Researcher: The target is an ImmA/IrrE family metallo-endopeptidase from Bacillota, or possibly one domain of it: MKFTVNNLEWTMAFTDADKAFLNENGNTILGLTEYVNQTISIRKGMTKELTRSTVIHELCHCFLFSFGFCAESYDEEAVCNLFGSHADAILDLTDKFMKERGE

The starting minibinder is: RLEERLARLEREVPDPLLQPAVRQAAHFLRQYRNGELSYERYRRQLDFVEREFREEARPRRAGFLEWLFSLARAYQ

A model of the two together, with the target as the first chain:
């Protein structure tokens, strides 16, 4: 799924669960937001509820970055403003992705 | 002016792996110019973006990335 956030173009897709979504400690991650490529990858084979939660989580990273907030430059107010200004957009994109991937 | 220079640079960069770096620098500069970011947040965002691209870049590209983000940081 391709979409635009604050004039940046992003792509979100499911990827193979066999490819390691592993963090630095060897723990499995469920999604990945890559800023250089502007891509979001979601692990296959999760429940609908966990998939939805993961998609929302990654979209928060996507929106924070697109509006000028990286992990080193955001605080509680940035998160509160994200929710107040963009929660509807995040949920609409989430619903679109879940519907288009109807499995 | 700097925005126009970056837009021209994006079109003229021969290496397609570096075009996204120019695009993102121009994007955050535009946010700063439009009053959407303080200079401090703009500066931190550029540092983050440069680091992400340098981790992906081969050594020969590091000089371009350093030049690009230094140019964007100098805008006040």
């Amino acid at each position: 799924m391709k979409f635009t956030v604050n004039n940046l173009e992003w792509t979100m897709a499911f990827t193979d669960a066999d490819k390691a979504f592993l963090n630095e400690n060897g723990n499995t991650i469920l999604g990945l937001t890559e800023y250089v490529n502007q891509t979001i990858s979601i692990r296959k084979g999760m429940t609908k509820e966990l998939t939805r939660s993961t998609v929302i989580h990654e979209l928060c990273h996507c929106f924070l970055f697109s509006f000028g907030f990286c992990a080193e430059s955001y605080d509680e107010e940035a998160v509160c403003n994200l929710f107040g200004s963009h929660a509807d957009a995040i949920l609409d994109l989430t619903d679109k992705f879940m519907k288009e991937r109807g499995e | 002016r700097l925005e126009e220079r970056l837009a021209r640079l994006e079109r003229e960069v021969p290496d397609p792996l570096l075009q996204p770096a120019v695009r993102q620098a121009a994007h955050f500069l535009r946010q700063y110019r439009n009053g959407e970011l303080s200079y401090e947040r703009y500066r931190r965002q550029l540092d983050f973006v440069e680091r992400e691209f340098r981790e992906e870049a081969r050594p020969r590209r590091a000089g371009f990335l350093e030049w690009l983000f230094s140019l964007a940081r100098a805008y006040q």

Modeller: Every structure and binding outcome here comes from computational prediction, not measurement.

Researcher: Is the binder mutant R41->Y + F53->W worth pursuing for binding?

Modeller: No, it is predicted to bind far worse than the starting design, our baseline. In helix 3, the binder's R41 lies against target F69, and its F53 against target V36. With both changes, the model cannot place the binder reliably. A rigid ring replaces a flexible arginine and a larger ring replaces phenylalanine, so either could be a poor fit.

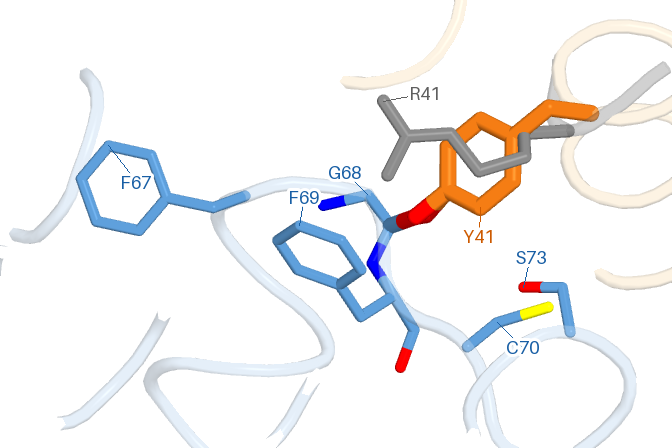
R41->Y near target F67, G68, F69, C70 and S73, with the old side chain in gray, the new one in orange and target residues in blue. Throughout, dashed lines are the polar contacts of just the one model drawn; the description keeps to bonds found in a majority of the models.

Researcher: Does R5->E render the binder less effective at binding the target?

Modeller: No, it is predicted to be about equally effective. Position 5, in helix 1, makes no lasting contact with either charge. Elsewhere, binder E52 settles against target Y35, without evident benefit. The baseline stays.

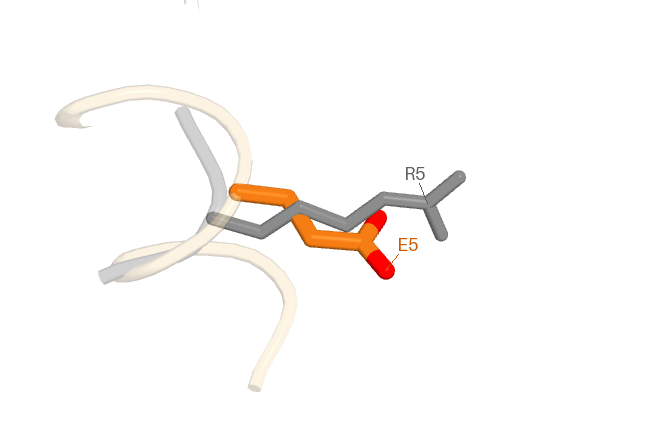
R5->E, with no target residue near enough to show.

Researcher: Should F48->A + F53->Y go into affinity maturation?

Modeller: No, the pair seems to undermine predicted binding severely. Binder F48, in helix 3, nestles against target Y35, F65 and C70. Alanine strips away that ring, while tyrosine adds a polar hydroxyl to the ring beside target V36. No dependable complex emerges. Lost hydrophobic contact at 48 is a plausible cause, but the two effects aren't separated.

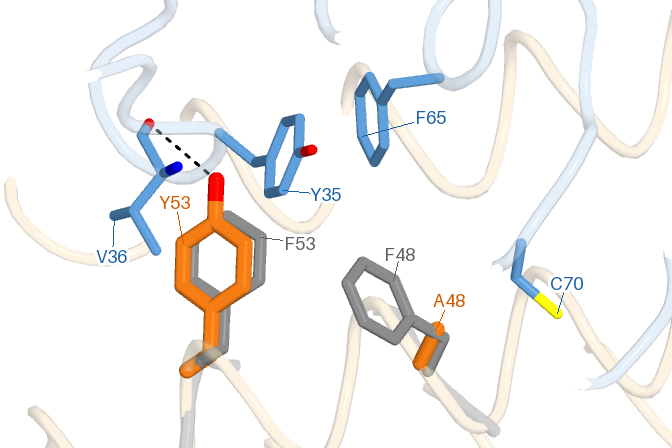
F48->A + F53->Y with target Y35, V36, F65 and C70.

Researcher: Does R44->Y + F48->W strengthen or weaken the complex?

Modeller: It weakens it greatly in the prediction, leaving the binder's position uncertain. In the baseline, binder R44 in helix 3 rests on target S73. Tyrosine is stiffer and uncharged, and tryptophan may be too bulky for the space F48 fills between target Y35, F65 and C70. Either could be responsible.

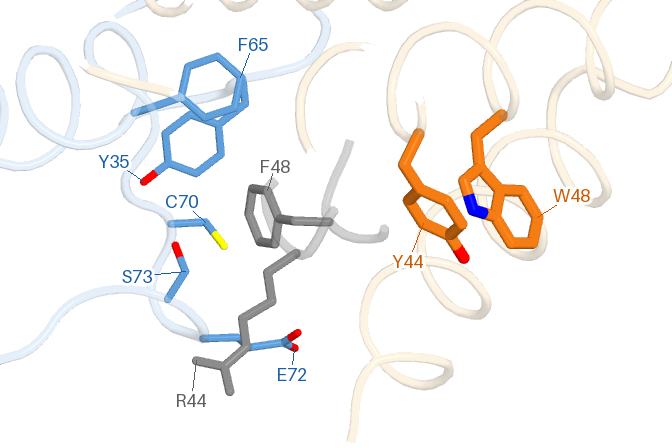
R44->Y + F48->W overlaid on the baseline pose, with target Y35, F65, C70, E72 and S73.

Researcher: Any binding benefit from Q31->L?

Modeller: None; it is a large predicted liability. Binder Q31, in helix 2, leans on target F67 and hydrogen-bonds to its backbone. With leucine there is no trustworthy pose. Leucine cannot form that bond, and it is also branched and shorter in reach. This mutant alone cannot say which difference matters.

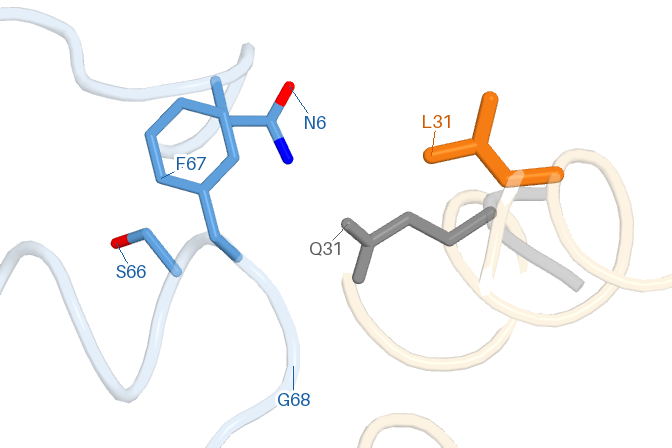
Q31->L overlaid on the baseline pose, with target N6, S66, F67 and G68.

Researcher: Does F28->Y + Q45->A make this a weaker binder?

Modeller: Yes, far weaker by prediction. Binder F28, in helix 2, covers target F65 and G68. Binder Q45, in helix 3, also touches G68 and hydrogen-bonds to the target backbone at F65 and C70. The mutant has no settled placement. Alanine cannot supply those side-chain bonds, and tyrosine's hydroxyl may crowd a close fit, so both are suspects.

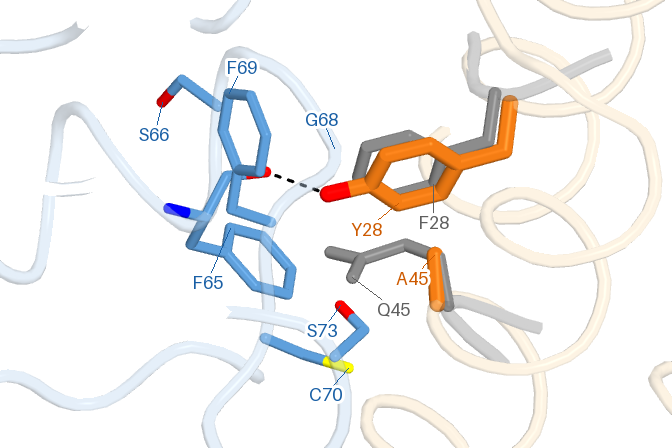
F28->Y + Q45->A with target F65, S66, G68, F69, C70 and S73.

Researcher: Is F53->G worth pursuing?

Modeller: No, predicted binding is far worse, and the model loses track of where the binder sits. Glycine removes the ring that meets target V36, and it also tends to destabilize helices. The cost could come from the lost contact, a looser helix 3, or both.

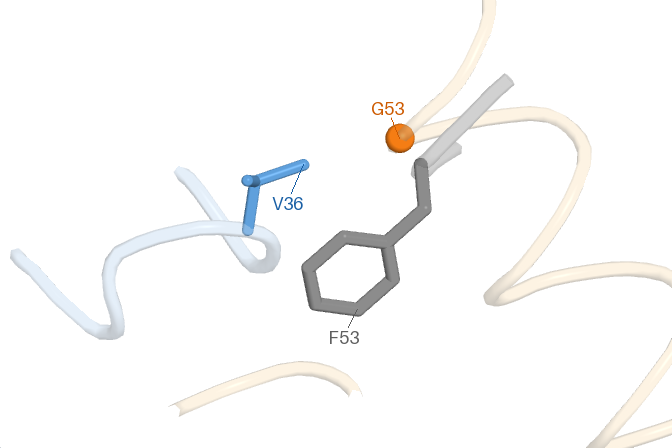
F53->G beside target V36.

Researcher: Does Q24->Y + R41->Q render the binder less effective?

Modeller: Yes, it is expected to be less effective. Binder Q24, in helix 2, hydrogen-bonds to target Q38 and the backbone of Y35, and touches F65. A bulky tyrosine is unlikely to reproduce the amide's bonding geometry. Glutamine at 41 also has less reach toward target F69 than arginine. The pose is too uncertain to show which matters more.

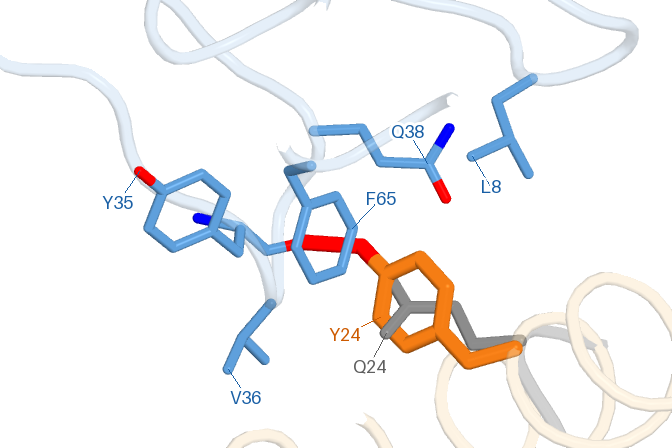
Q24->Y with target L8, Y35, V36, Q38 and F65.

Researcher: Should F28->N go into affinity maturation?

Modeller: No, it appears to damage predicted binding badly, and no convincing complex forms. Target G68 has no side chain, so it offers a flat surface next to F65 that a phenyl ring can cover. Small, polar asparagine probably leaves that patch poorly filled. With just one change, this points directly to the importance of binder F28.

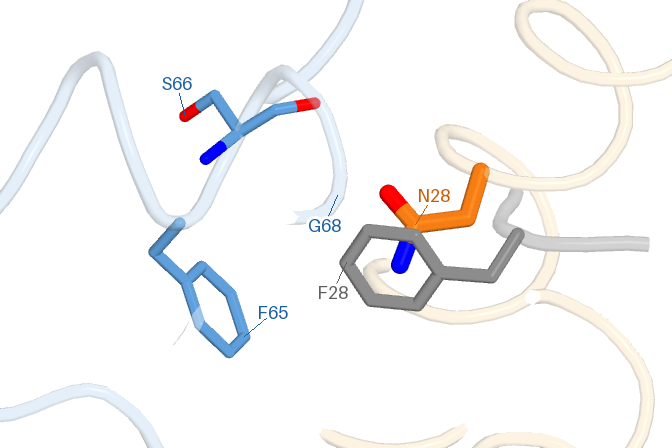
F28->N overlaid on the baseline pose, with target F65, S66 and G68.

Researcher: Does F28->V + F48->D strengthen or weaken the complex?

Modeller: It is modelled to weaken it sharply, with no reliable docking. Both binder rings normally touch target F65. Valine is hydrophobic but much shorter, and aspartate would bring a negative charge into a largely nonpolar site near target E72. Each looks unfavorable, though their shares are unknown.

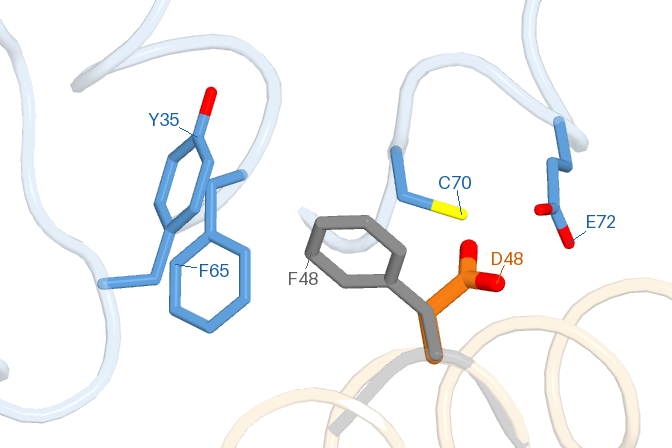
F48->D overlaid on the baseline pose, with target Y35, F65, C70 and E72.

Researcher: Any benefit from F48->V by itself?

Modeller: None; it is a predicted liability, and the binder's placement becomes doubtful. Valine keeps the hydrophobic character but probably cannot span target Y35, F65 and C70 as the ring does. It is also less comfortable in a helix. Hydrophobicity alone seems insufficient here.

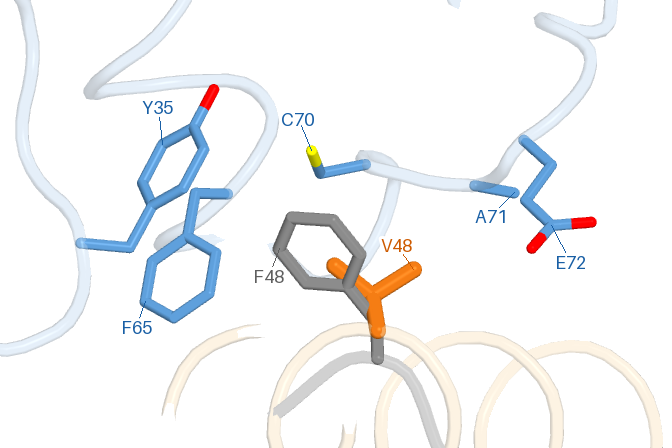
F48->V with target Y35, F65, C70, A71 and E72.

Researcher: Does Q31->M + F48->Y make it a weaker binder?

Modeller: No, predicted binding is about unchanged, so the baseline stays. Binder Y48 keeps the contacts with target Y35, F65 and C70, suggesting that a six-membered aromatic ring suits the site. Binder M31 still touches target F67 but gives up the backbone hydrogen bond. That bond therefore looks dispensable, and leucine's problem may have been shape: methionine, like glutamine, is long and flexible.

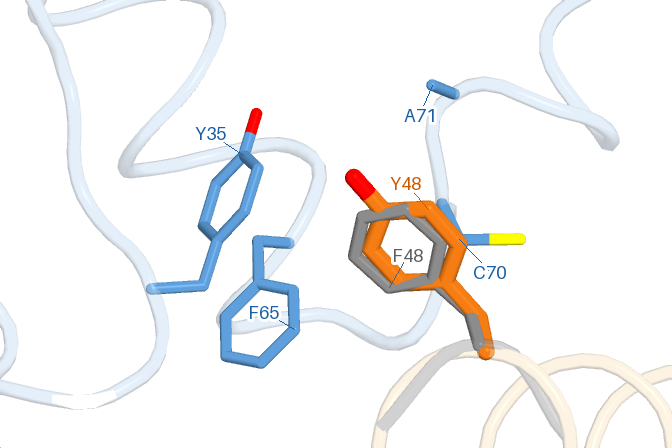
F48->Y with target Y35, F65, C70 and A71.

Researcher: Is H27->V + R51->K + E52->W worth pursuing?

Modeller: No, it is predicted to bind far worse, without a well-defined pose. Binder H27, in helix 2, contacts target N6 and L8 and hydrogen-bonds to the S66 backbone, a bond valine's side chain cannot make. In helix 3, binder R51 forms a salt bridge with target E72; lysine keeps the charge but alters the geometry. Binder E52 only grazes target Y35 and V36, where tryptophan adds considerable bulk. No one change can be singled out.

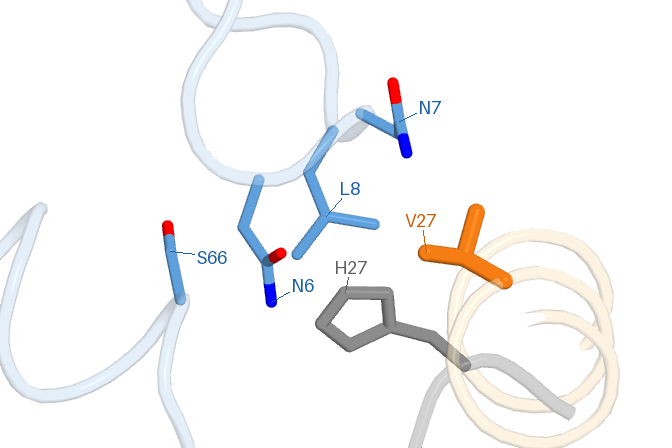
H27->V with target N6, N7, L8 and S66.

Researcher: Does R61->Q render the binder less effective?

Modeller: No, it is predicted to be far more effective, and this mutant becomes the baseline. Neither arginine nor glutamine at this helix 4 position makes a persistent contact with the target, so the contacts don't explain the gain. Removing a charge from an arginine-rich stretch might steady the binder's own fold, but that is conjecture.

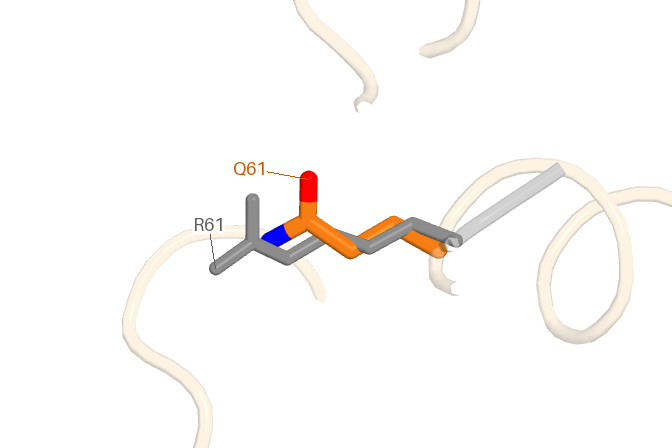
R61->Q, with no target residue within drawing range.

Researcher: Should R51->E + F53->V go into affinity maturation?

Modeller: No, predicted binding falls far below the new baseline, and the docking is unresolved. Glutamate at 51 would turn the salt bridge with target E72 into a meeting of like charges. Valine at 53 offers less surface to target V36. Both could contribute.

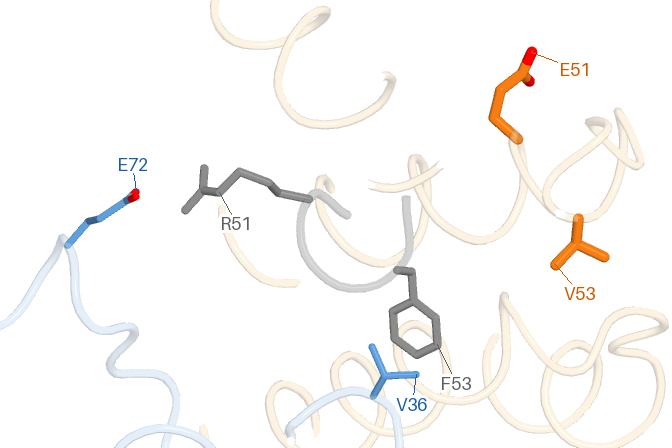
R51->E + F53->V overlaid on the baseline pose, with target V36 and E72.

Researcher: Does Q31->M + E55->A + R58->E strengthen or weaken the complex?

Modeller: It strengthens it in the prediction, and all three changes join R61->Q in the baseline. Binder M31 again lies against target F67 without the hydrogen bond. Positions 55, in helix 3, and 58, in the following loop, have no regular target contact before or after. Binder E56 now sits near target E34, a like-charge pairing that would hardly be expected to help. Methionine suits an aromatic neighbor and alanine favors helices, but neither can be credited separately.

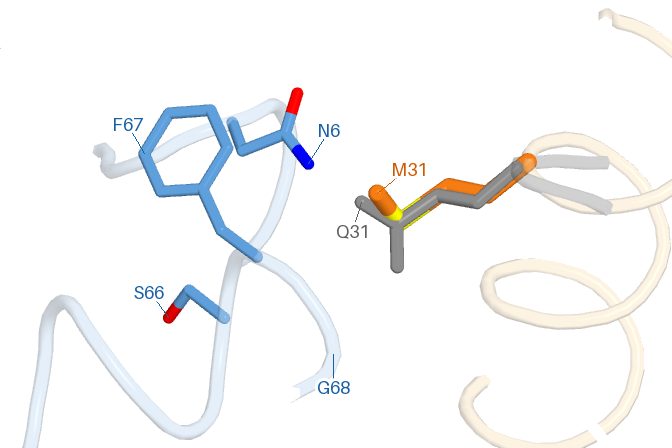
Q31->M with target N6, S66, F67 and G68.

Researcher: Any binding benefit from R1->S + R33->V?

Modeller: Yes, a predicted benefit, so both enter the baseline. Position 1 is at the binder's N-terminus and 33 is in helix 2. Neither engages the target consistently, with old or new side chains. The pair lowers the binder's positive charge, but the contacts offer no explanation for the improvement.

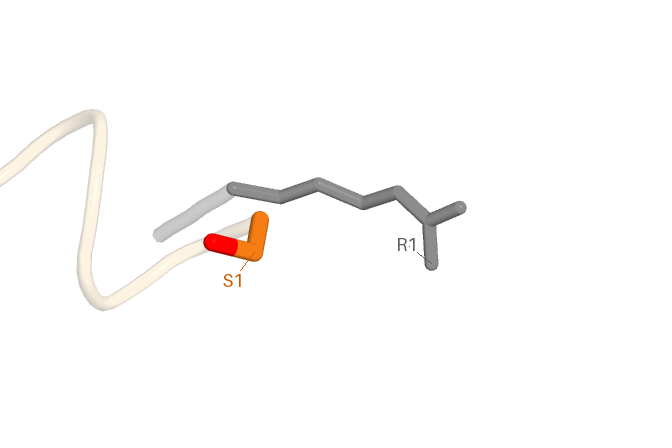
R1->S, with no target residue close enough to appear.

Researcher: Does F28->W + E56->H make it a weaker binder?

Modeller: Yes, it is predicted to be far weaker, so neither change is kept. Binder W28 retains target F65 and G68 and also reaches L8 and S66. Binder H56, in helix 3, still touches target V36 and removes the like-charge pairing with E34. That all sounds favorable, so the contacts don't account for the loss. The larger ring may strain the fit, but histidine could also be the cause.

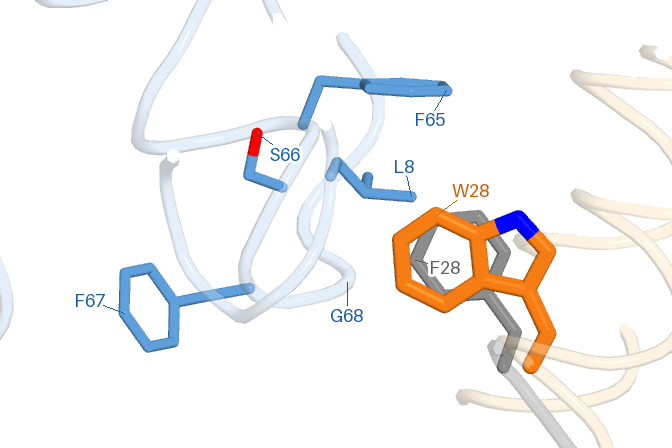
F28->W with target L8, F65, S66, F67 and G68.

Researcher: Which design comes out best overall?

Modeller: The one carrying R1->S + Q31->M + R33->V + E55->A + R58->E + R61->Q. It is predicted to bind far better than the start, with a confidently modelled interface.

Its sequence is: SLEERLARLEREVPDPLLQPAVRQAAHFLRMYVNGELSYERYRRQLDFVEREFRAEAEPRQAGFLEWLFSLARAYQ

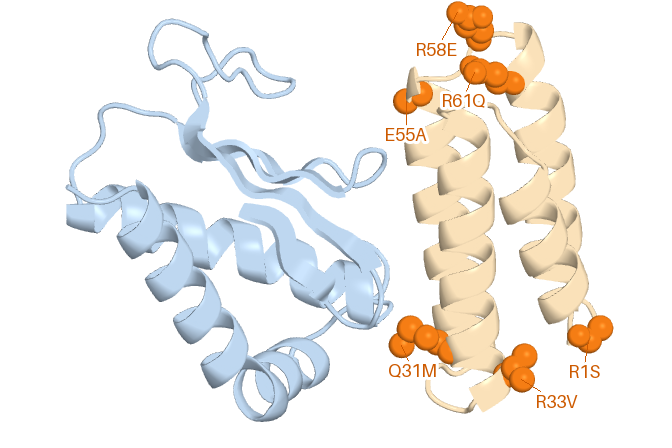
The whole final complex, with the target in pale blue, the binder in pale orange and side chains that differ from the start as orange spheres.

Researcher: So what does this target want from a binder?

Modeller: The predictions favor an aromatic core on helices 2 and 3. Keep binder F28 over target F65 and G68, F48 against target Y35, F65 and C70, and F53 on target V36. Single changes support all three, and tyrosine appears tolerated at 48. Binder V49 adds hydrophobic contact with target F65. At 31, a long, flexible methionine or glutamine suits target F67.

Around that core, they favor retaining the polar partners, although these only change in combinations. Binder Q24 bonds to target Y35 and Q38, H27 to the target's S66 backbone, and Q45 to its backbone at F65, F69 and C70. Binder R41 touches target F69 and, in the final design, bonds to the G68 backbone. Binder R44 meets target S73, and R51 supplies a positive charge for target E72.

Avoid small or charged replacements for the core rings, and leucine at 31. Be wary of tryptophan at the interface, since every mutant containing a new one fares far worse in the predictions, though always with other changes. Each predicted gain includes replacing an arginine away from the interface, for reasons that remain unclear, and R5->E shows that this doesn't help everywhere. The predictions favor preserving the contact face and exploring the positions outside it.